# Shaping a minibinder for a MarR-type helix-turn-helix protein

A surface rich in arginine poses an awkward chemical problem: its charges are flexible and well hydrated, and a binder must compensate for the water it displaces. The site studied here, on an HTH MarR-type domain-containing protein from Pseudomonadota, presented several arginines on helices flanking a short loop.

Target sequence: MTTQSSITTCNCFAIRQAARFVSQLYERHYARAGITAAQFSLLVAIAEAGKAGMAEIAEAMVMDRTTLVRALKPLERDGYVVSEPEGKGSRKLLLTLSASGQQKLSEGVECWKAAQAEYVELVGAERADTLRDMLLAIPTGKAA

Starting 65-residue minibinder: SGYLERIYDRLDEINDRLYDEESKALKEQQKNPSEETMRKIFGLLDAIDDTDAAMARVAYLMEQQ

Predicted complex (target, then binder):
């Protein structure tokens, strides 16, 4: 049944399989905090920016604005993220974390640490570092 | 109003429901962890990604008119 064009020699397949596996590994951990990996990343981006507009967060997340707005809805509904006008009469909204958002971020950090540890246990620390460096070296940024 | 705008609005409504279902599933998984609920969460993540991609394509087509 083995062929010369085995799917395991396909770069696209290999990357997609690894990404699905690793993504699901991390999602299992974040689910203990009741959030997704994307939601955790949003909480991190907002916390690191301090007070940042929608465009700044969208850029940091490599998301278009409409995707960001949709992803933020459950976080705002649950009270983790608050949006307020930059100033009186401003159309620019600034995003911040509430007190409960900061707590959820802390819970997410613990989930992230556990996911990191499980990943390293599975692949080995040296291979994990090497693979991450190689993947980050792939040219991926593109503005449309 | 065009048919593409109506399609976009329908996809937007679907996407909102998917996020609501994801939030419910996340709360259930936190409360009562199970492989069944985790698989549901994975499916919802995939559906949200697909719906986001579809909305982006419809928006692009609307701009070509």

All structures and effects on binding were computed, and are presumably reasonable estimates rather than measurements. Each mutant was made from, and compared with, the best design so far, called the parent sequence. Mutated residues always belonged to the binder, and the partners they touched to the target.

## 1. Position 8

The first mutant carried phenylalanine in place of Tyr8, which hydrogen-bonded to target Arg70. It was predicted to perform like the parent sequence, which was retained. The ring only grazed Arg70, suggesting that the hydroxyl contributed little.

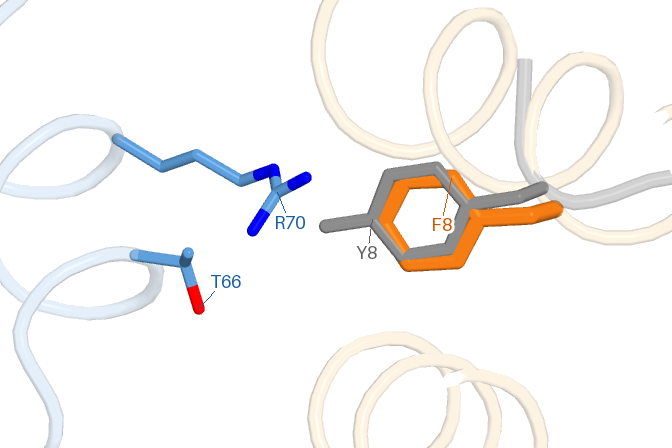
Phenylalanine (orange) in place of Tyr8 (gray), with target Thr66 and Arg70 (blue). Only one of the repeated predictions is pictured each time, with dashes for its possible hydrogen bonds; the description keeps to bonds found in a majority of the models.

## 2. Positions 23 and 30

Aspartate stood in place of Ser23, which brushed Pro74 and Arg77, and asparagine in place of Gln30, which rested on Gly34. Predicted engagement faded sharply. No reliable pose emerged to explain why.

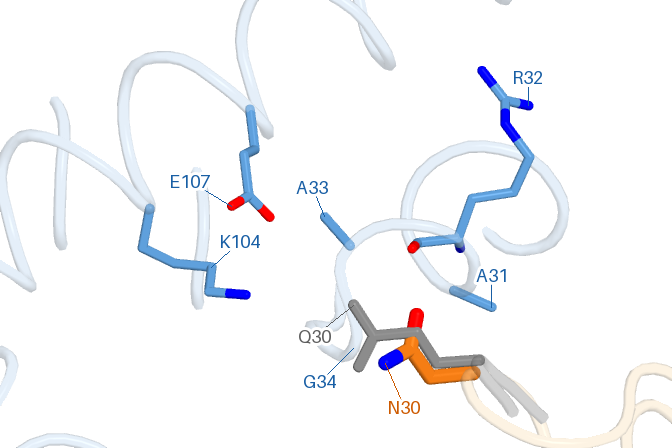
Asparagine in place of Gln30, with target Arg32, Ala33 and Gly34.

## 3. Positions 8, 26 and 42

Glutamate went in place of Tyr8 (bonded to Arg70), histidine in place of Leu26 (against Gly34, Ile35 and Thr36), and threonine in place of Phe42 (against Gln24 and Arg28). The binder was then expected to grip far more loosely. Its placement became uncertain, perhaps because so much nonpolar surface was lost.

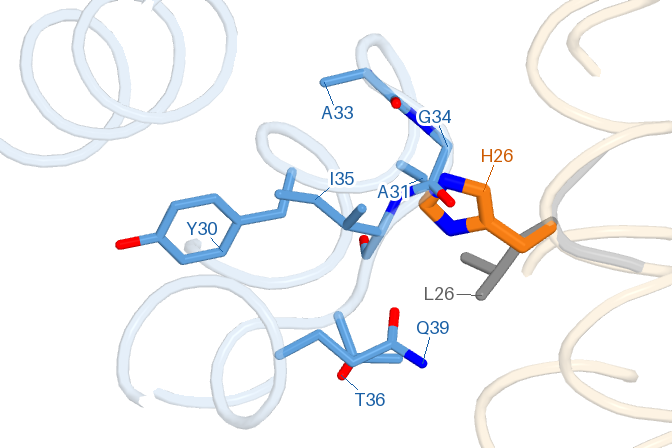
Histidine in place of Leu26, overlaid on the parent pose, with target Gly34, Ile35 and Thr36.

## 4. Positions 22, 46 and 55

This mutant had aspartate in place of Glu22 (against Thr36), glutamine in place of Asp46 (salt-bridged to Arg20), and aspartate in place of Met55 (against Arg70). It was predicted to underperform the parent sequence greatly. Without a dependable structure, the cause remained unresolved.

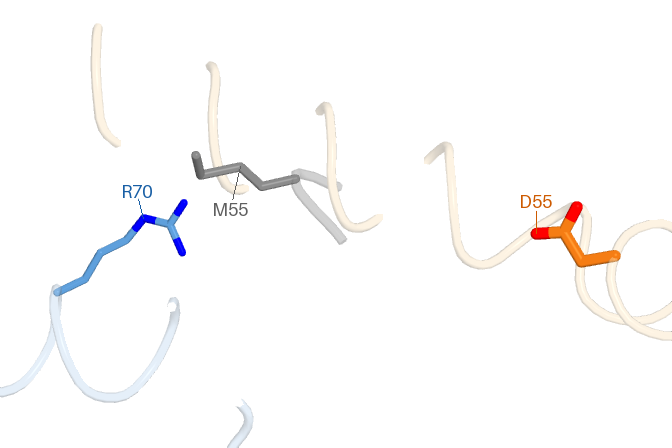
Aspartate in place of Met55, overlaid on the parent pose, with target Arg70.

## 5. Position 45

Isoleucine was put in place of Leu45, which lay against Glu27 and Thr36 from the binder's second helix. Predicted engagement intensified greatly, and this mutant became the parent sequence. Ile45 kept both partners, while binder Asp52 settled against target Thr67 and replaced binder Asp12 as the salt-bridge partner of Arg70. Branching nearer the backbone may have subtly reseated the helix.

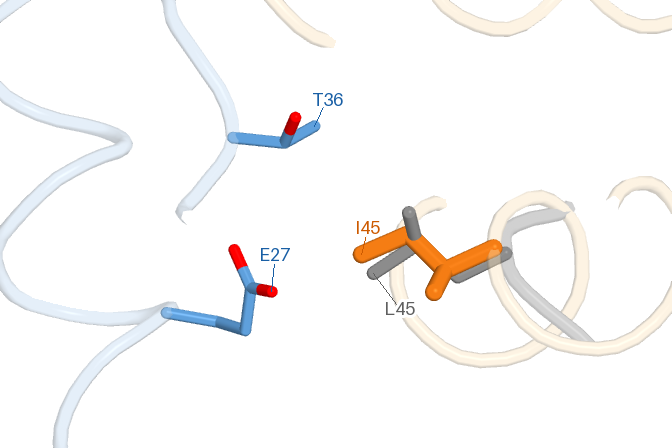
Isoleucine in place of Leu45, with target Glu27 and Thr36.

## 6. Position 35

With glutamine in place of Glu35, which formed a salt bridge with Arg28, the binder was expected to grip much more loosely. Gln35 found no lasting partner, and binder Phe42 also lost Arg28. The charge may have held that arginine against the phenyl ring in this parent sequence.

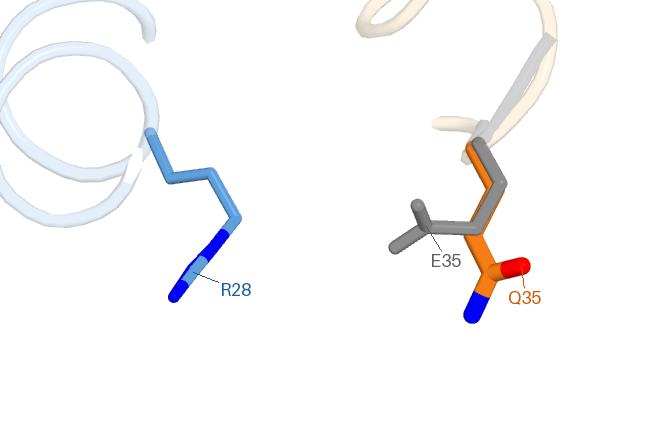
Glutamine in place of Glu35, with target Arg28.

## 7. Positions 38 and 46

Arginine in place of Met38 (against Glu27, Arg28 and Ala31) accompanied glutamine in place of Asp46 (paired with Arg20). The mutant was predicted to fall far below the parent sequence. Arg38 crowded the like-charged target Arg28, which parted from binder Glu35 and Phe42, while Gln46 scarcely reached Arg20. Repulsion and lost salt bridges probably both contributed.

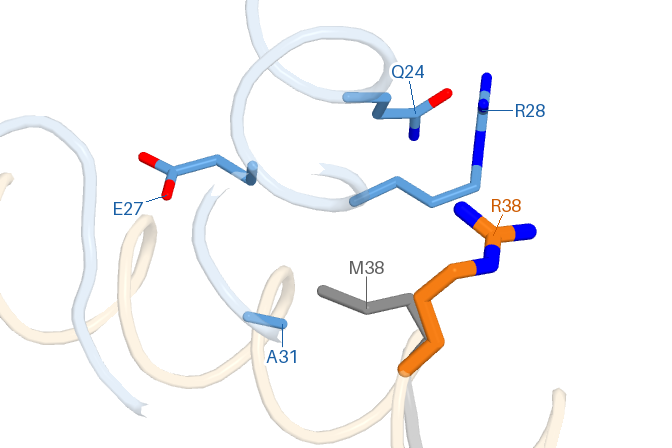
Arginine in place of Met38, with target Glu27, Arg28 and Ala31.

## 8. Position 26

Methionine stood in place of Leu26, which covered the target loop from Gly34 to Thr36. Modelled engagement weakened severely, and no trustworthy pose remained. Since both residues are hydrophobic, the loop apparently favored leucine's compact, branched shape.

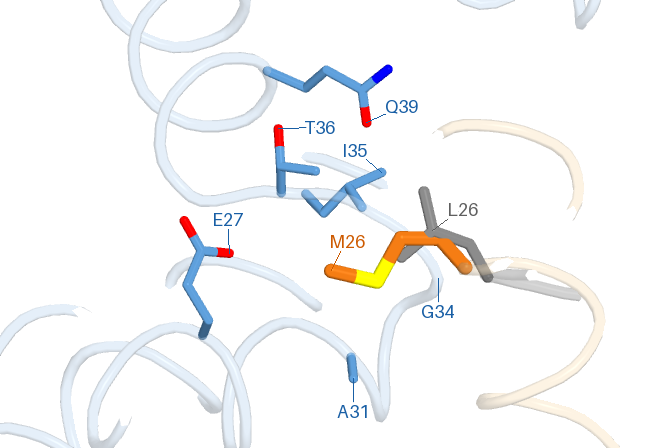
Methionine in place of Leu26, with target Gly34, Ile35 and Thr36.

## 9. Positions 19 and 30

Phenylalanine went in place of Tyr19 (against Arg70, Ala71 and Pro74), and isoleucine in place of Gln30, which hydrogen-bonded to the Arg32 backbone and touched Ala33 and Gly34. The expected grip was far looser. The pose was unsettled, and either lost polar group could have mattered.

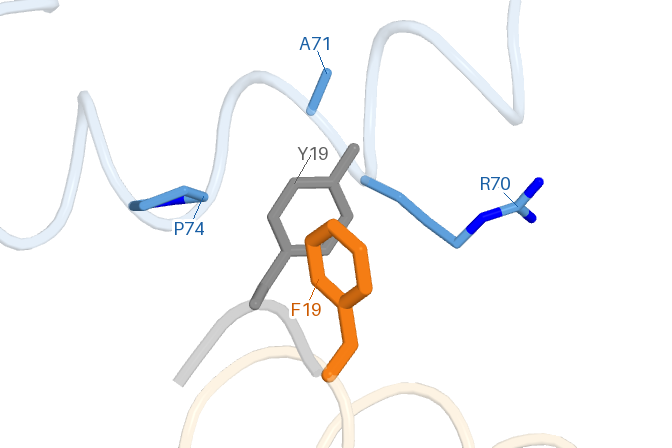
Phenylalanine in place of Tyr19, overlaid on the parent pose, with target Arg70, Ala71 and Pro74.

## 10. Positions 20, 22 and 42

Tyrosines in place of Asp20 (paired with Arg77) and Glu22 (against Thr36) joined isoleucine in place of Phe42 (against Gln24, Glu27 and Arg28). Predicted performance dropped far below the parent sequence. The binder could not be placed reliably, possibly owing to added bulk or the lost phenyl ring.

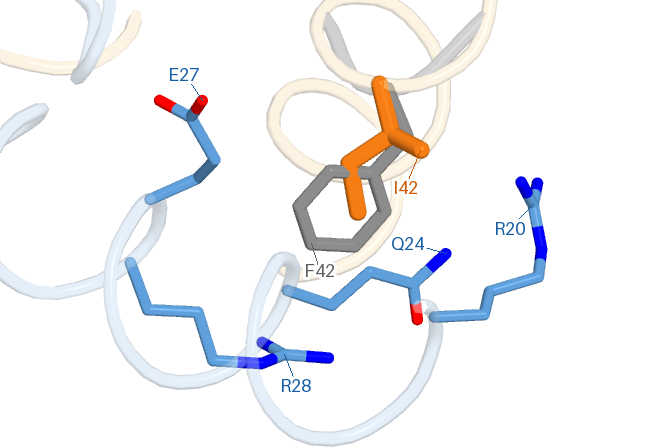
Isoleucine in place of Phe42, overlaid on the parent pose, with target Gln24, Glu27 and Arg28.

## 11. Positions 29 and 45

This mutant carried lysine in place of Gln29 (grazing Ala31) and alanine in place of Ile45 (against Glu27 and Thr36). Computed engagement faded steeply. No clear binding arrangement emerged; alanine may have left a gap, although the lysine was not tested separately.

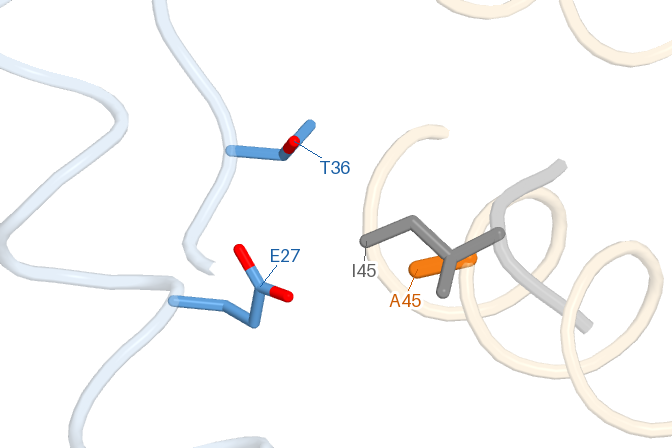
Alanine in place of Ile45, with target Glu27 and Thr36.

## 12. Positions 27 and 42

Arginine went in place of Lys27 (brushing Asp78), and tyrosine in place of Phe42 (against Gln24, Glu27 and Arg28). The binder was expected to grip more tightly, and both mutations were carried forward. Tyr42 lay against Gln24 and Glu27 and hydrogen-bonded to the Gln24 backbone, whereas Arg27 had no stable partner. The new bond was a plausible, though unisolated, cause. The bridge from binder Glu35 to Arg28 disappeared, so it was not always needed.

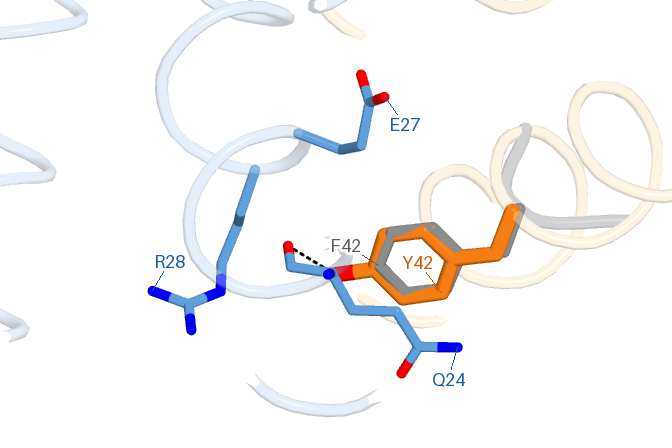
Tyrosine in place of Phe42, with target Gln24, Glu27 and Arg28.

## 13. Positions 30 and 42

Glutamate in place of Gln30 (on Gly34 and the Arg32 backbone) accompanied serine in place of Tyr42 (on Gln24 and Glu27). The mutant was predicted to underperform the parent sequence. Glu30 only skimmed the target, Ser42 made no steady contact, and binder Leu26 lost Ala31. Losing both backbone hydrogen bonds probably contributed.

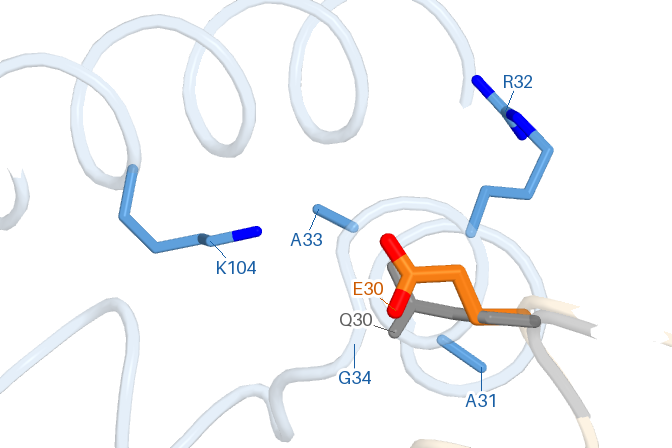
Glutamate in place of Gln30, with target Arg32, Gly34 and Lys104.

## 14. Position 8

Lysine stood in place of Tyr8, now lightly touching Thr66 and Arg70. Predicted engagement faded. Lys8 held no partner, and target Arg70 switched from binder Asp52 back to Asp12. A nearby positive charge may have disturbed that arginine as a neutral ring had not.

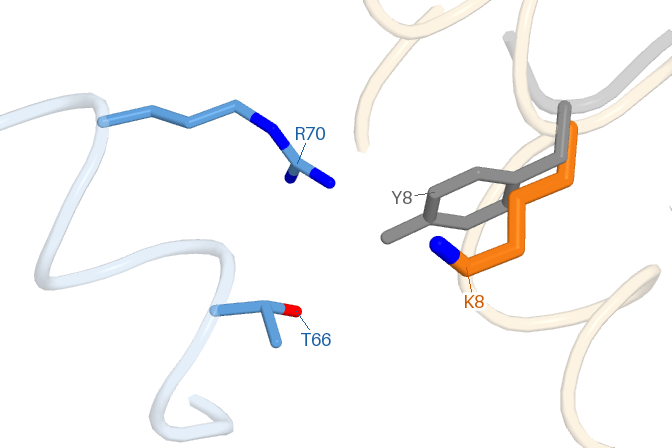
Lysine in place of Tyr8, with target Thr66 and Arg70.

## 15. Positions 30, 42 and 52

Glutamate went in place of Gln30 and glutamine in place of Tyr42, both bonded to target backbone, with asparagine in place of Asp52 (on Thr67 and Arg70). The expected grip loosened. Glu30 paired with Lys104 and Gln42 kept the Gln24 bond, but Asn52 retained only Thr67 as Arg70 returned to binder Asp12. The new salt bridges apparently could not offset the losses.

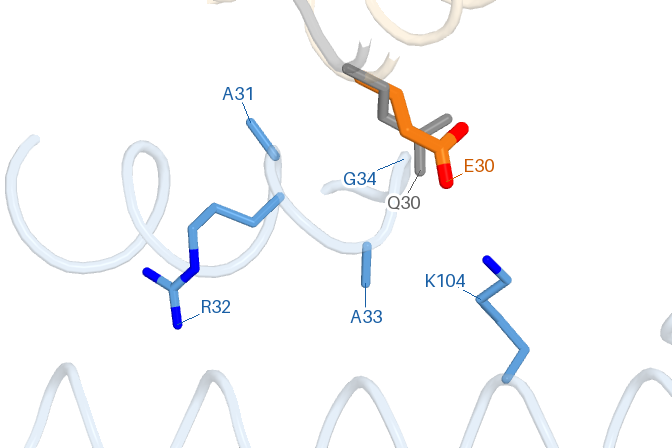
Glutamate in place of Gln30, with target Arg32, Gly34 and Lys104.

## 16. Positions 15 and 38

This mutant had threonine in place of Asn15 (against Arg70) and serine in place of Met38 (against Glu27, Arg28 and Ala31). It was predicted to trail the parent sequence widely. Thr15 preserved its contact while Ser38 hardly reached Arg28, making lost methionine packing the likelier cause.

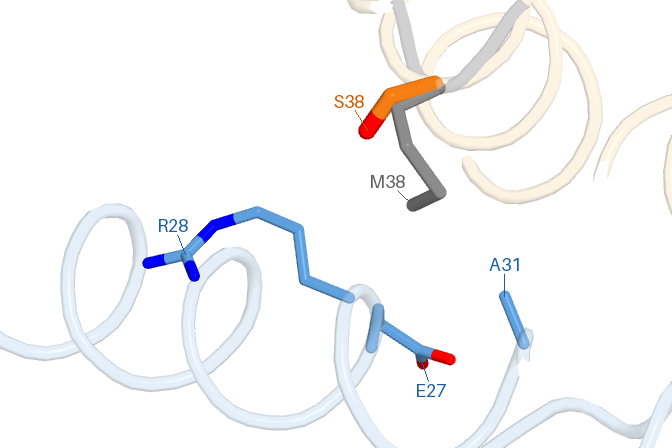
Serine in place of Met38, with target Glu27, Arg28 and Ala31.

## 17. Positions 13, 20 and 22

The first helix received lysine in place of Glu13 (no steady partner), asparagine in place of Asp20 (salt-bridged to Arg77), and glutamine in place of Glu22 (against Thr36). Predicted engagement intensified, and all three mutations entered the parent sequence. Asn20 hydrogen-bonded to Arg77, Gln22 stayed on Thr36, Lys13 remained free, and binder Asn15 lost Arg70. These contacts did not explain the gain, though amides may have been cheaper to dehydrate than carboxylates.

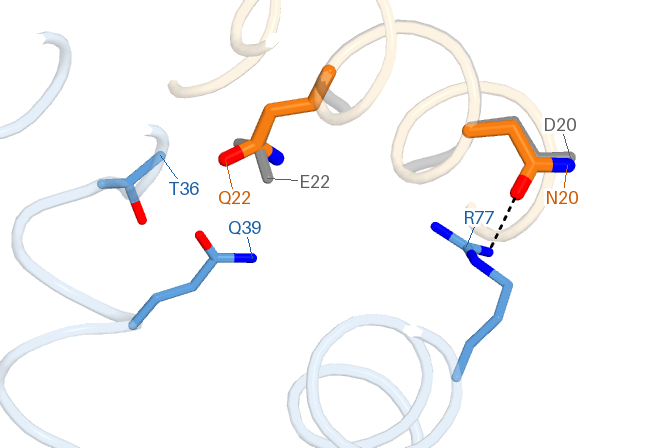
Glutamine in place of Glu22 and asparagine in place of Asp20, with target Thr36, Gln39 and Arg77.

## 18. Positions 45 and 46

With tryptophan in place of Ile45 (against Glu27 and Thr36) and glutamate in place of Asp46 (paired with Arg20), the binder was expected to grip far more loosely. No convincing pose was found. The indole may have been too bulky, or the longer acid poorly positioned.

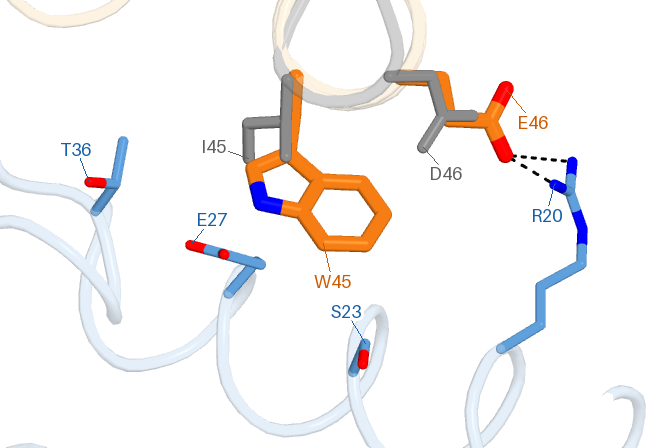
Tryptophan in place of Ile45 and glutamate in place of Asp46, with target Arg20, Glu27 and Thr36.

## 19. Positions 23, 30 and 52

Aspartate stood in place of Ser23 (hydrogen-bonded to Arg77), histidine in place of Gln30 (on Arg32 and Gly34), and threonine in place of Asp52 (on Thr67 and Arg70). The mutant was predicted to underperform the parent sequence severely. Asp23 gained a salt bridge to Arg77, but His30 lost the backbone bond and Thr52 kept only Thr67. Binder Tyr19 and Leu26 also lost some packing, which new polar contacts from binder Tyr8, Asp12 and Asn15 seemingly failed to repay.

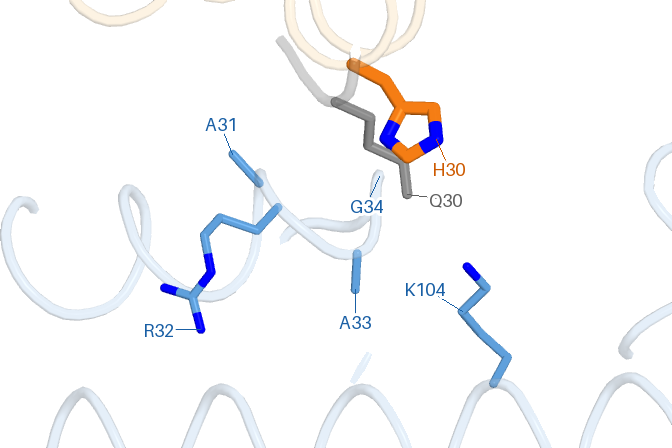
Histidine in place of Gln30, with target Ala31, Arg32, Ala33 and Gly34.

## What the predictions favored

Mutant 17 was the best design, with predicted binding far better than that of the starting sequence. It had acquired Lys13, Asn20, Gln22, Arg27, Tyr42 and Ile45, and its interface was modelled with confidence.

Final sequence: SGYLERIYDRLDKINDRLYNEQSKALREQQKNPSEETMRKIYGLIDAIDDTDAAMARVAYLMEQQ

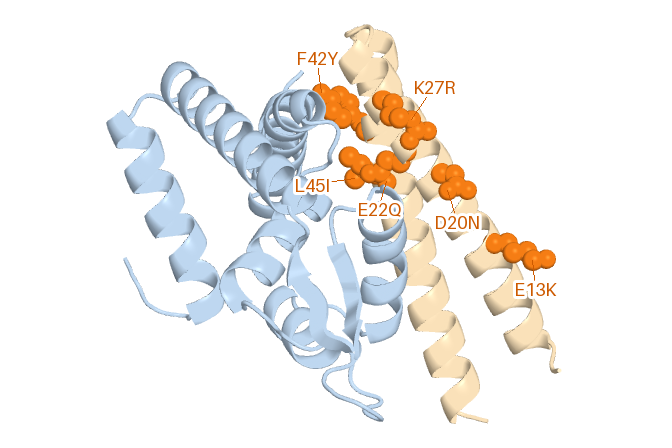
The final complex, with the target pale blue, the binder pale orange, and side chains differing from the start as orange spheres.

The predictions favored closely fitted hydrophobic side chains over target Glu27, Ala31 and the Gly34–Thr36 loop: leucine at binder position 26, methionine at 38 and isoleucine at 45. Beside these, they favored hydrogen-bond donors reaching target backbone, namely glutamine at 30 and tyrosine at 42.

Acids appeared useful at particular positions, with binder Asp46 facing target Arg20 and Asp52 facing Arg70, whereas neutral Asn20 and Ser23 sufficed for Arg77. Binder Tyr19, Met55 and an aromatic ring at 8 completed the surroundings of Arg70. Although many mutations were tested only in combination, the predictions argued against positive charges at 8 or 38, neutralizing Glu35 alongside Phe42, and shrinking, enlarging or casually reshaping the hydrophobic contacts.